Mutating a nanobody against a fatty acid-binding protein

The target is the liver-like fatty acid-binding protein of Liolophura japonica.

Target sequence: MDKFVGKWEQTATENMENYLKATDVPESDIKKALELLGSGLHETIEISGNDVTITESGNTSSNQQVKKGTLGQEVDFTYHSGQTCKLLFSLEGGDLVETTKGKHTTRVVRKVDGNTMTHLLTAGNVTATRTFKKP

Starting nanobody, numbered sequentially along the chain: QVQLQESGGGLVQAGGSLRLSCAASGTLSGYFVTGWYRQAPGKQREWVAGINGDGSTYYADFVKGRFTISRDNAKNTVFLQMNSLKPEDTAVYYCNRRLELFPGVGDPWGKGTQVTVSS

Modelled complex:
């Protein structure tokens, strides 16, 4: 789906504190984690056929995370920590859905409306939102 | 804010050992993964080893049991013990702290510490 393709700049977040708590971030780390999550993050999405590549970039280009998958195919993914999870990309009602099963089960629904992309992040009973725009 | 400072690099003969230190100005929790990375001239920065707040450790395949990551919580310091060093281990070594579920989100890279292994 070409509407997802491009470079996206994060402009807002909602309820990320509760999302972090639901994924077992210790109370002593919450303030620092929120600070980092608010620090001008970028996401680049590339799609070739059914192959999806999502690169999330922090405050420098060397602070990148690259997730690769083929729509509908569960793959093994290894974080920079060496921890592994099962990663699945899918299309649900025209939305790009990322499901991660590891220490926690999380779901990210990406919705695009014009030049705005919204992530709906779910862990347990907690839902949070990240908002992005094309520069 | 947590800041990380690398030290302990130097010149060492092949087969030798070095111990790198990563001193943090704050708590190194289990959700923030502390890792060692290295960058040789003309190459991309690559992950070497990591330690979670719960003490679990992880290593890149090329380590092959030669390196050990550890943490001293009283000093907020993470160490990388490097044994049986080879010339191909020559690089600038960096430590960095990242969120587990958002690993693209972490502290800025420091200056690193140079490790040079002579043949």
């Amino acid at each position: 789906m070409d509407k997802f393709v491009g470079k996206w700049e994060q402009t807002a977040t909602e309820n990320m504190e509760n999302y972090l708590k639901a994924t077992d971030v210790p109370e002593s780390d919450i303030k620092k984690a929120l600070e980092l999550l608010g620090s001008g993050l970028h996401e680049t999405i590339e799609i070739s056929g059914n192959d999806v590549t999502i690169t999330e970039s922090g405050n420098t280009s060397s602070n990148q995370q690259v997730k690769k998958g083929t729509l509908g195919q569960e793959v093994d993914f290894t974080y920079h920590s060496g921890q592994t999870c099962k990663l699945l990309f899918s299309l649900e009602g025209g939305d790009l859905v990322e499901t991660t099963k590891g220490k926690h089960t999380t779901r990210v629904v990406r919705k695009v409306d014009g030049n705005t992309m919204t992530h709906l992040l779910t862990a347990g009973n907690v839902t949070a939102t990240r908002t992005f725009k094309k520069p | 804010q947590v800041q990380l400072q690398e030290s302990g690099g130097g010149l060492v003969q092949a087969g030798g050992s070095l111990r790198l230190s990563c001193a943090a100005s704050g708590t190194l929790s289990g959700y923030f993964v502390t890792g060692w990375y290295r960058q040789a001239p003309g190459k991309q920065r690559e992950w070497v080893a990591g330690i979670n707040g719960d003490g679990s450790t992880y290593y890149a395949d090329f380590v092959k049991g030669r390196f050990t990551i550890s943490r001293d919580n009283a000093k907020n310091t993470v160490f990388l013990q490097m044994n049986s060093l080879k010339p191909e281990d020559t690089a600038v070594y960096y430590c960095n702290r990242r969120l587990e579920l958002f690993p693209g989100v972490g502290d800025p890279w420091g200056k690193g510490t140079q490790v040079t292994v002579s043949s």

None of these binders has been made or tested; all structures and binding effects are predictions.

Q: Is Y to H at binder position 58 worth making?

A: Probably, yes. A gain in binding is predicted. The starting nanobody has no reliable pose, whereas H58, in CDR2, rests on target G82 and hydrogen-bonds to its backbone. The smaller ring may fit better there. This candidate becomes the parent, the design on which further mutations are made.

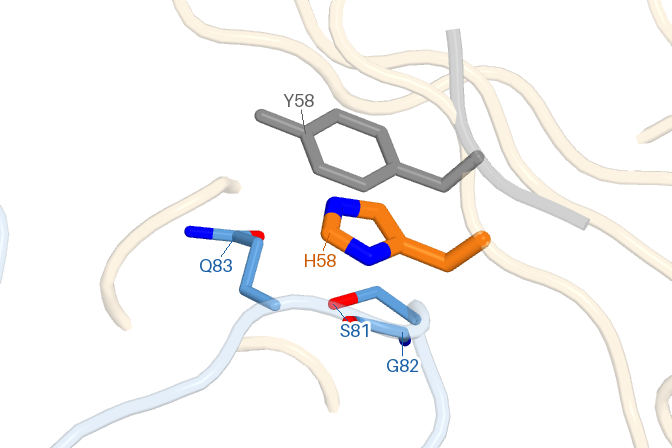
Y to H at position 58, with the old side chain gray, the new one orange, and target S81, G82 and Q83 blue. The close-ups each come from a single predicted structure, whose polar contacts are dashed; only those that persist from model to model count as bonds in the text.

Q: Do Y to F at position 31 and G to K at 106 increase affinity?

A: No, predicted affinity falls. In the parent, Y31 of CDR1 lies against target D24, V25 and P26, while G106 of CDR3 grazes target L36 and N63. The candidate has no dependable pose. Lysine adds bulk and charge, a bigger change than losing a hydroxyl, but their effects are not separated.

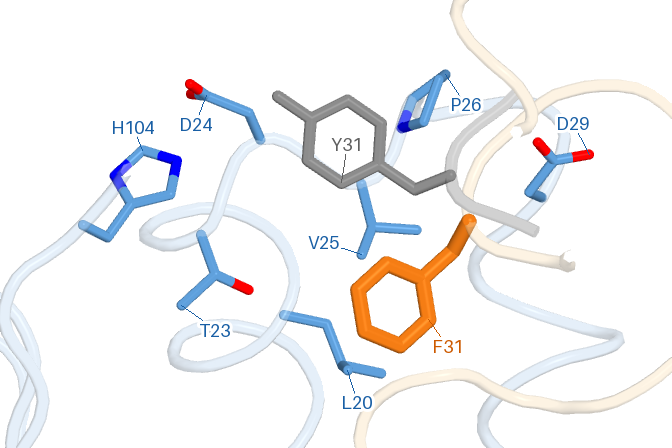
Y to F at position 31, beside target D24, V25, P26 and D29.

Q: With Y to S at position 31, N to D at 96, L to D at 101 and D to S at 107, does the binder retain less affinity than the parent?

A: No, it is predicted to retain about the same, and the parent stays. Binder S31 trades the ring's packing for a hydrogen bond to target D29. In CDR3, D96 still skims target N63, D101 loosens contact with target T23, and S107 gives up a salt bridge to target K32. Gains and losses may cancel.

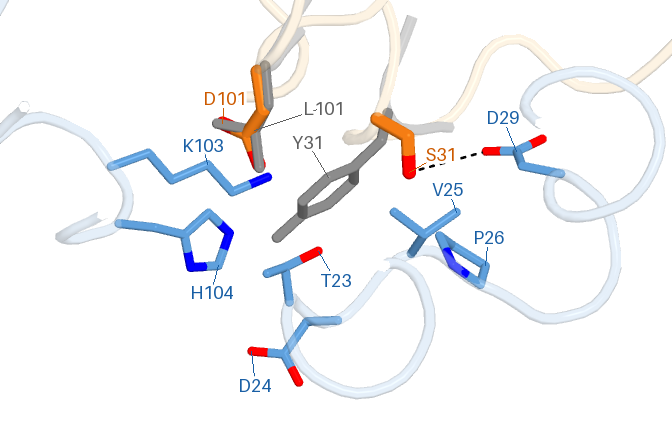
Y to S at position 31 and L to D at 101, with target T23, D24 and D29.

Q: Rate R to M at position 97, E to S at 100, F to L at 102 and G to L at 106 as positive, negative or null for affinity.

A: Strongly negative, by prediction. The parent's R97 only brushes the target, but its E100 pairs with target K103 and its F102 nestles among target M16, Y19, L37 and L121. No convincing pose remains. Leucine may underfill that hydrophobic site, though any of these CDR3 mutations could contribute.

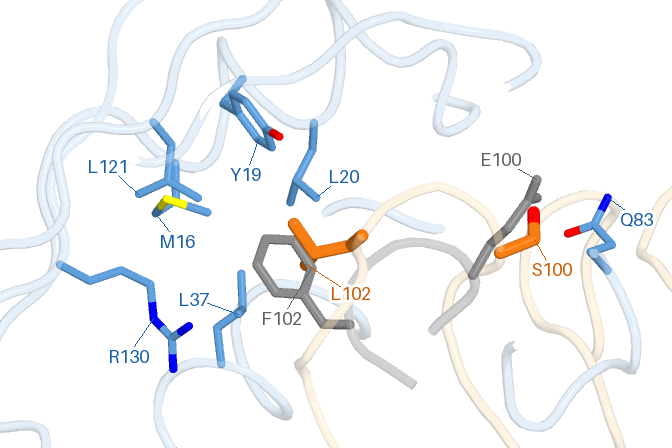
F to L at position 102 and E to S at 100, with target M16, Y19, L37 and Q83.

Q: Is it worth combining G to Y at position 30, Y to E at 31, L to Y at 99 and F to I at 102?

A: Probably not; binding is predicted to fall sharply. The candidate cannot be placed reliably. Binder positions 30 and 31 border target D29, where bulk or negative charge may be unwelcome. The parent's L99 fits against target A33, L36 and L37, which tyrosine could crowd, and its F102 ring is removed too.

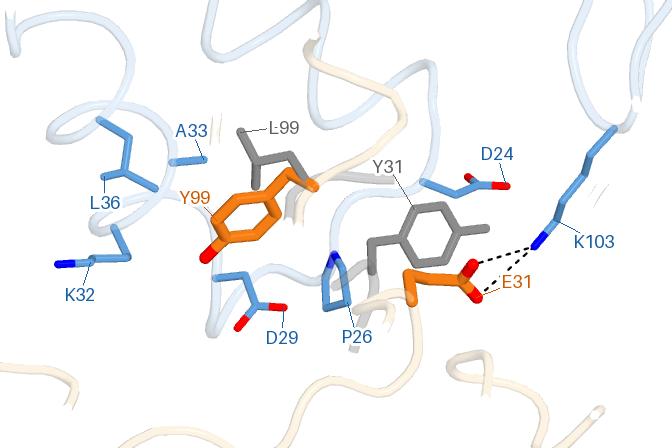
Y to E at position 31 and L to Y at 99, with target D24, D29, A33 and L36.

Q: Is affinity gained with Y to R at position 31, F to Y at 32, F to M at 102 and D to N at 107?

A: No, computed affinity drops greatly, and the pose is uncertain. The parent's F32 leans on target D29, K32 and L36, where an added hydroxyl may not fit. The binder also gives up two contacting rings and the charge that pairs with target K32, so no single cause stands out.

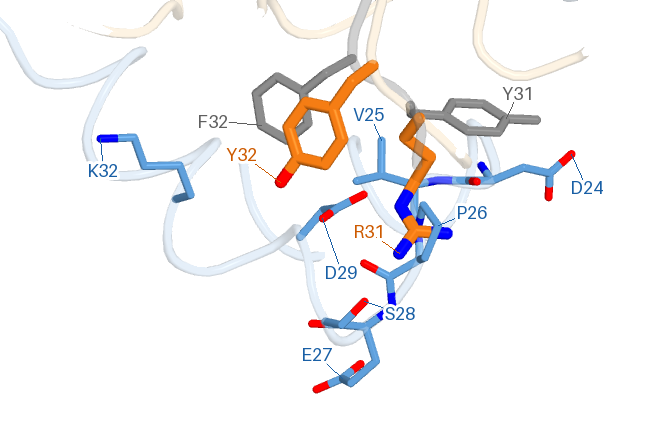
Y to R at position 31 and F to Y at 32, overlaid on the parent's pose near target D24, D29 and K32.

Q: Does a candidate with E to W at position 100, L to F at 101, P to W at 103 and G to D at 104 hold less affinity than the parent?

A: Yes, it is expected to hold less. The parent's P103 meets target Q65 and Y79, and its G104 passes target E56. Large rings could crowd this stretch, aspartate could repel E56, and W100 cannot form the salt bridge to target K103. Without a trustworthy pose, these remain guesses.

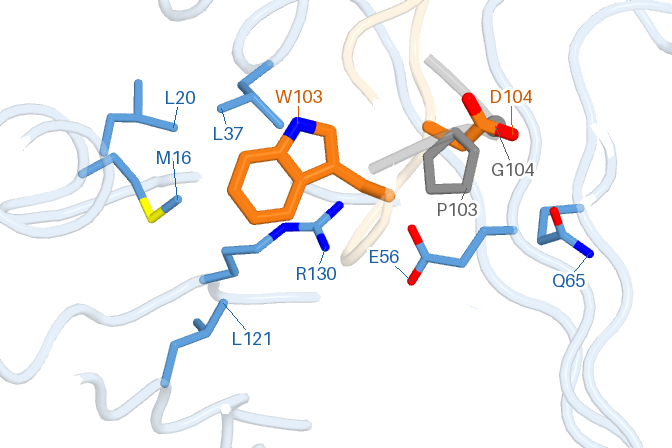
G to D at position 104 and P to W at 103, overlaid on the parent's pose near target E56, Q65 and R130.

Q: Is G to Q at position 106 positive, negative or null for affinity?

A: Negative, the prediction suggests. Binder G106 hardly meets target L36 and N63, yet replacing it alone leaves no clear pose. Glycine may allow a backbone shape or close approach that CDR3 needs, which would fit the losses with lysine and leucine here.

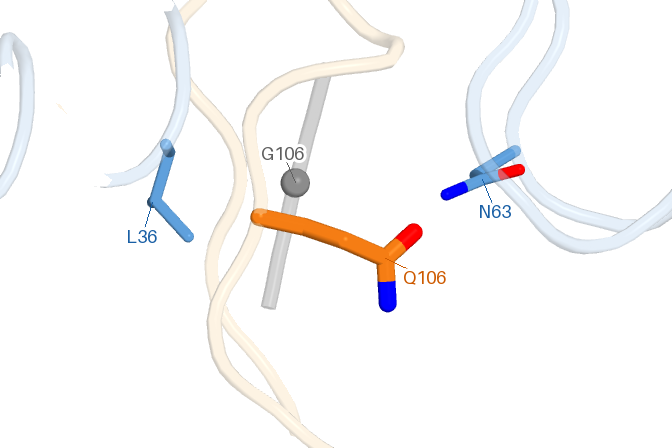
G to Q at position 106, with target L36 and N63.

Q: Are R to K at position 97 and G to H at 106 worthwhile?

A: Probably not; a large fall in binding is predicted. Binder R97 only skirts target K32, and lysine keeps its charge, yet the pose becomes unreliable. Losing G106 is again a suspect, though arginine may also support the loop.

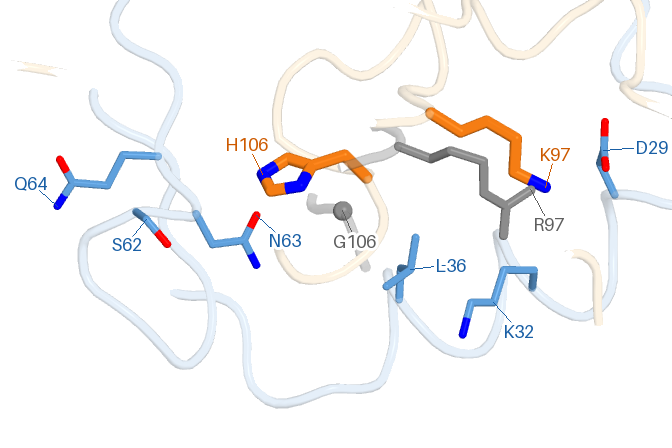
G to H at position 106 and R to K at 97, with target K32, L36 and N63.

Q: Is G to K at position 104 a gain-of-affinity mutation?

A: No, it reduces modelled affinity. Binder G104 lightly contacts target E56 to G58 and N63 to Q65. Lysine might have paired with E56, but no firm pose emerges. Since aspartate here also accompanies a loss, space or backbone shape probably matters more than charge.

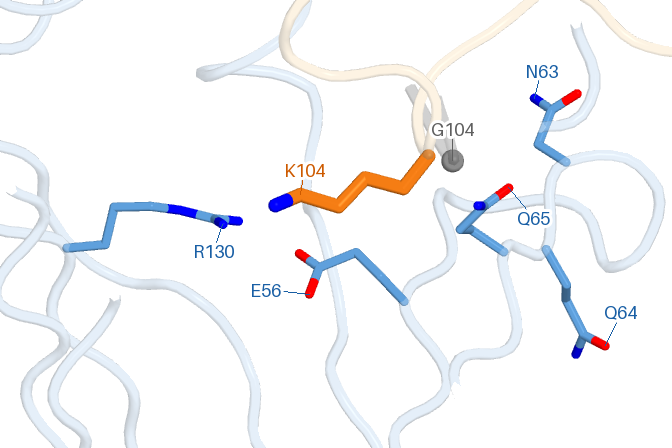
G to K at position 104, with target E56, N63, Q64 and Q65.

Q: With L to I at position 28 and D to L at 107, does the binder retain less affinity than the parent?

A: No, it is predicted to hold more, and becomes the new parent. Binder position 28 has no consistent contact either way. L107 loses the salt bridge to target K32 but hydrogen-bonds through its backbone to target N63, while binder Y31 stops packing against target D24. CDR3 may settle better, although neither mutation is tried alone.

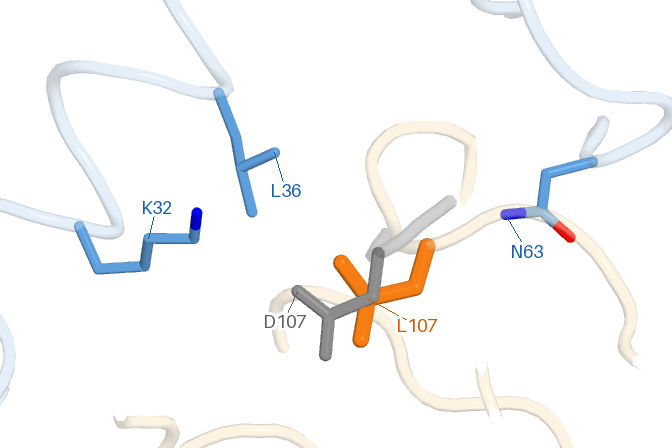
D to L at position 107, with target K32, L36 and N63.

Q: How do S to K at position 29, I to A at 51, P to V at 103 and V to Y at 105 rate for affinity?

A: Very negative, as computed, with no credible pose. The parent's S29 hydrogen-bonds to target D29, its I51 makes little contact, and its V105 sits against target L36, L37 and L41. Tyrosine may overfill that patch, and losing proline may loosen CDR3 beside target Q65.

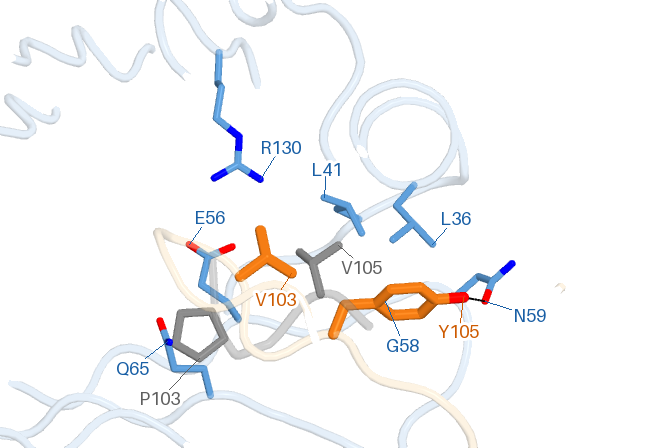
V to Y at position 105 and P to V at 103, with target L36, L41 and Q65.

Q: Is it worth making Y to R at position 31, N to S at 96, L to F at 101 and V to A at 105?

A: Not for binding; little change is expected, so the parent stays. Binder R31 gains a hydrogen bond to the backbone of target D24 but approaches the like-charged target K103. Binder S96 loses hydrogen bonds to target N63 and H80, F101 packs against target Y79 instead of T23, and A105 keeps valine's partners. With binder S29 and W47 also losing contacts, the effects seem to balance.

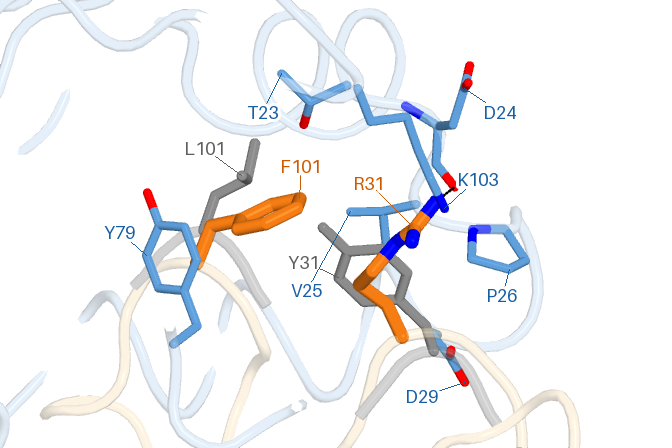
Y to R at position 31 and L to F at 101, with target T23, D24, Y79 and K103.

Q: Do I to L at position 28, Y to T at 31, D to E at 54 and H to L at 58 raise affinity?

A: Yes, predicted affinity improves greatly, making this the parent. The pose shifts. Binder L58 lies against target T78, H80 and G82, where histidine met G82 and Q83. Binder E54 keeps the salt bridge to target K103, T31 makes only light contact, and L28 makes no lasting one. Binder N52 and S56 gain contacts around target S81, while framework Y37 and W47 lose some. Better seating of CDR2 is plausible, but the credit belongs to the set.

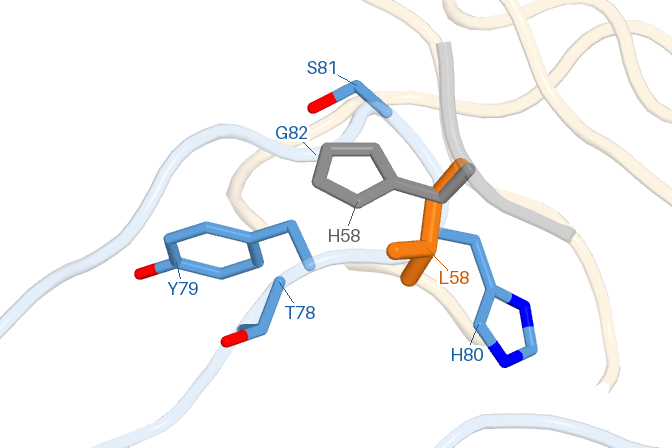
H to L at position 58, with the old binder overlaid on the new pose beside target T78, H80 and G82.

Q: Do V to A at position 33, L to I at 58, F to R at 102 and G to S at 106 leave less affinity than the parent has?

A: Yes, far less is predicted, and the pose is unresolved. Arginine puts a charge where binder F102 occupies a largely hydrophobic site, which is probably costly. The candidate also replaces G106 and may disturb packing by its residues 33 and 58 around target H80 and S81.

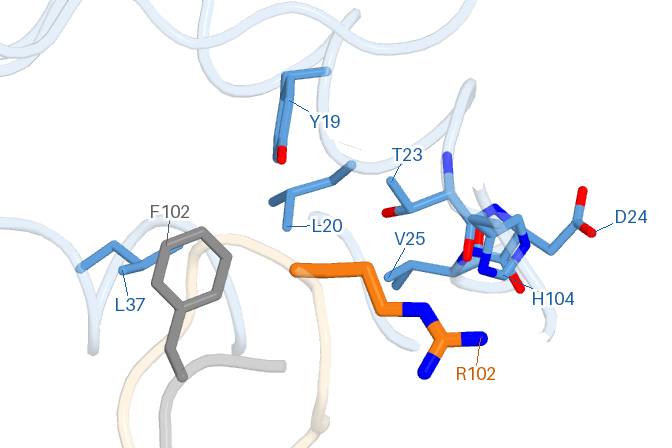
F to R at position 102, overlaid on the parent's pose near target Y19, L20 and L37.

Q: Rate G to S at position 30, G to E at 50, I to P at 51 and P to D at 103 for affinity.

A: Heavily negative, according to the prediction. Binder D103 hydrogen-bonds to target Q65 and the backbone of H80, which binder E50 also presses against. However, binder position 30 loses its backbone hydrogen bond to target D29, E54 its salt bridge, and S56 its hold on target S81 and Q83. Proline may distort CDR2, and the new contacts apparently cannot compensate.

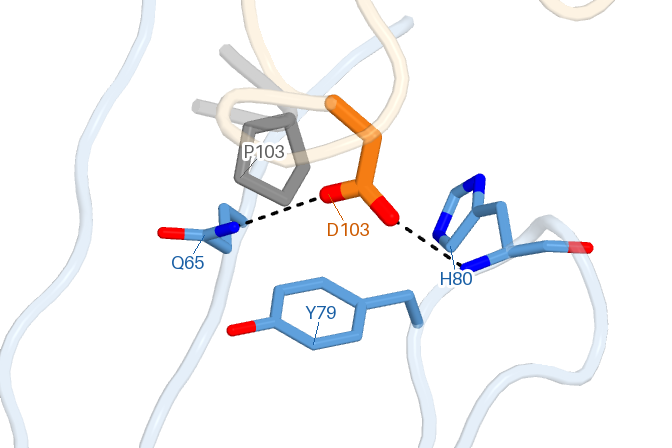
P to D at position 103, with target Q65, Y79 and H80.

Q: Are E to S at position 100, L to S at 101, G to L at 104 and V to I at 105 worth making?

A: Probably not; predicted binding falls steeply, with no secure pose. The parent's E100 and L101 both rest on target Y79, packing that serines would likely reduce. Its G104 shares a backbone hydrogen bond with target G58, which extra bulk at 104 and 105 could disrupt.

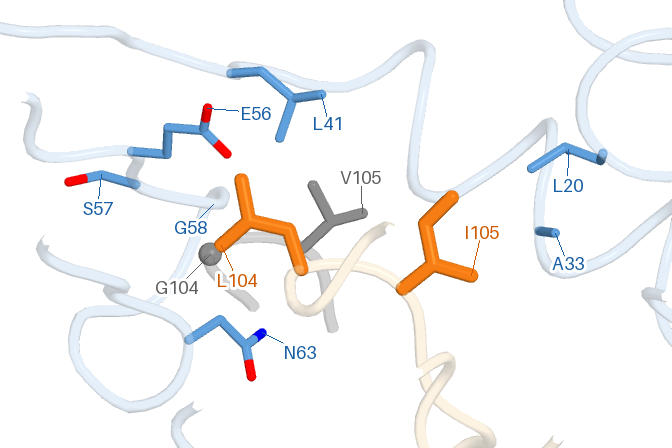
G to L at position 104 and V to I at 105, with target L41, E56 and G58.

The best design is the last parent. Predicted to bind far better than the start, it carries Y to T at position 31, D to E at 54, Y to L at 58 and D to L at 107. Its modelled interface is moderately confident.

Final sequence: QVQLQESGGGLVQAGGSLRLSCAASGTLSGTFVTGWYRQAPGKQREWVAGINGEGSTLYADFVKGRFTISRDNAKNTVFLQMNSLKPEDTAVYYCNRRLELFPGVGLPWGKGTQVTVSS

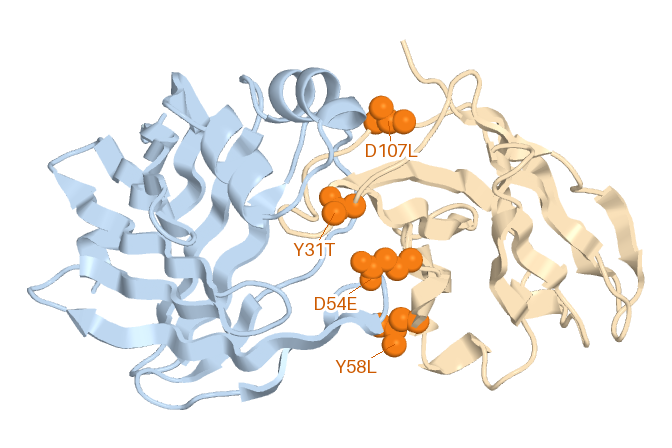
The final complex, with the target pale blue, the binder pale orange, and side chains that differ from the start as orange spheres.

The predictions favor a hydrophobic CDR3: F102 among target M16, Y19, L37 and L121, with L99, V105 and L107 around target L36 and L37. They also favor glycine at binder positions 104 and 106, where even single replacements lower predicted binding. Every candidate replacing F102 or P103 fares worse, though always alongside other mutations.

In CDR2, they favor leucine at 58 against target T78, H80 and G82, an acid at 54 facing target K103, and hydrogen bonds from S56 and the T57 backbone to target S81. In CDR1, small residues at 29 and 30 hydrogen-bond to target D29 and F32 packs alongside, while position 31 appears tolerant. They argue against crowding the CDR3 glycines, removing the F102 ring, or gaining polar contacts at the expense of those CDR2 already makes.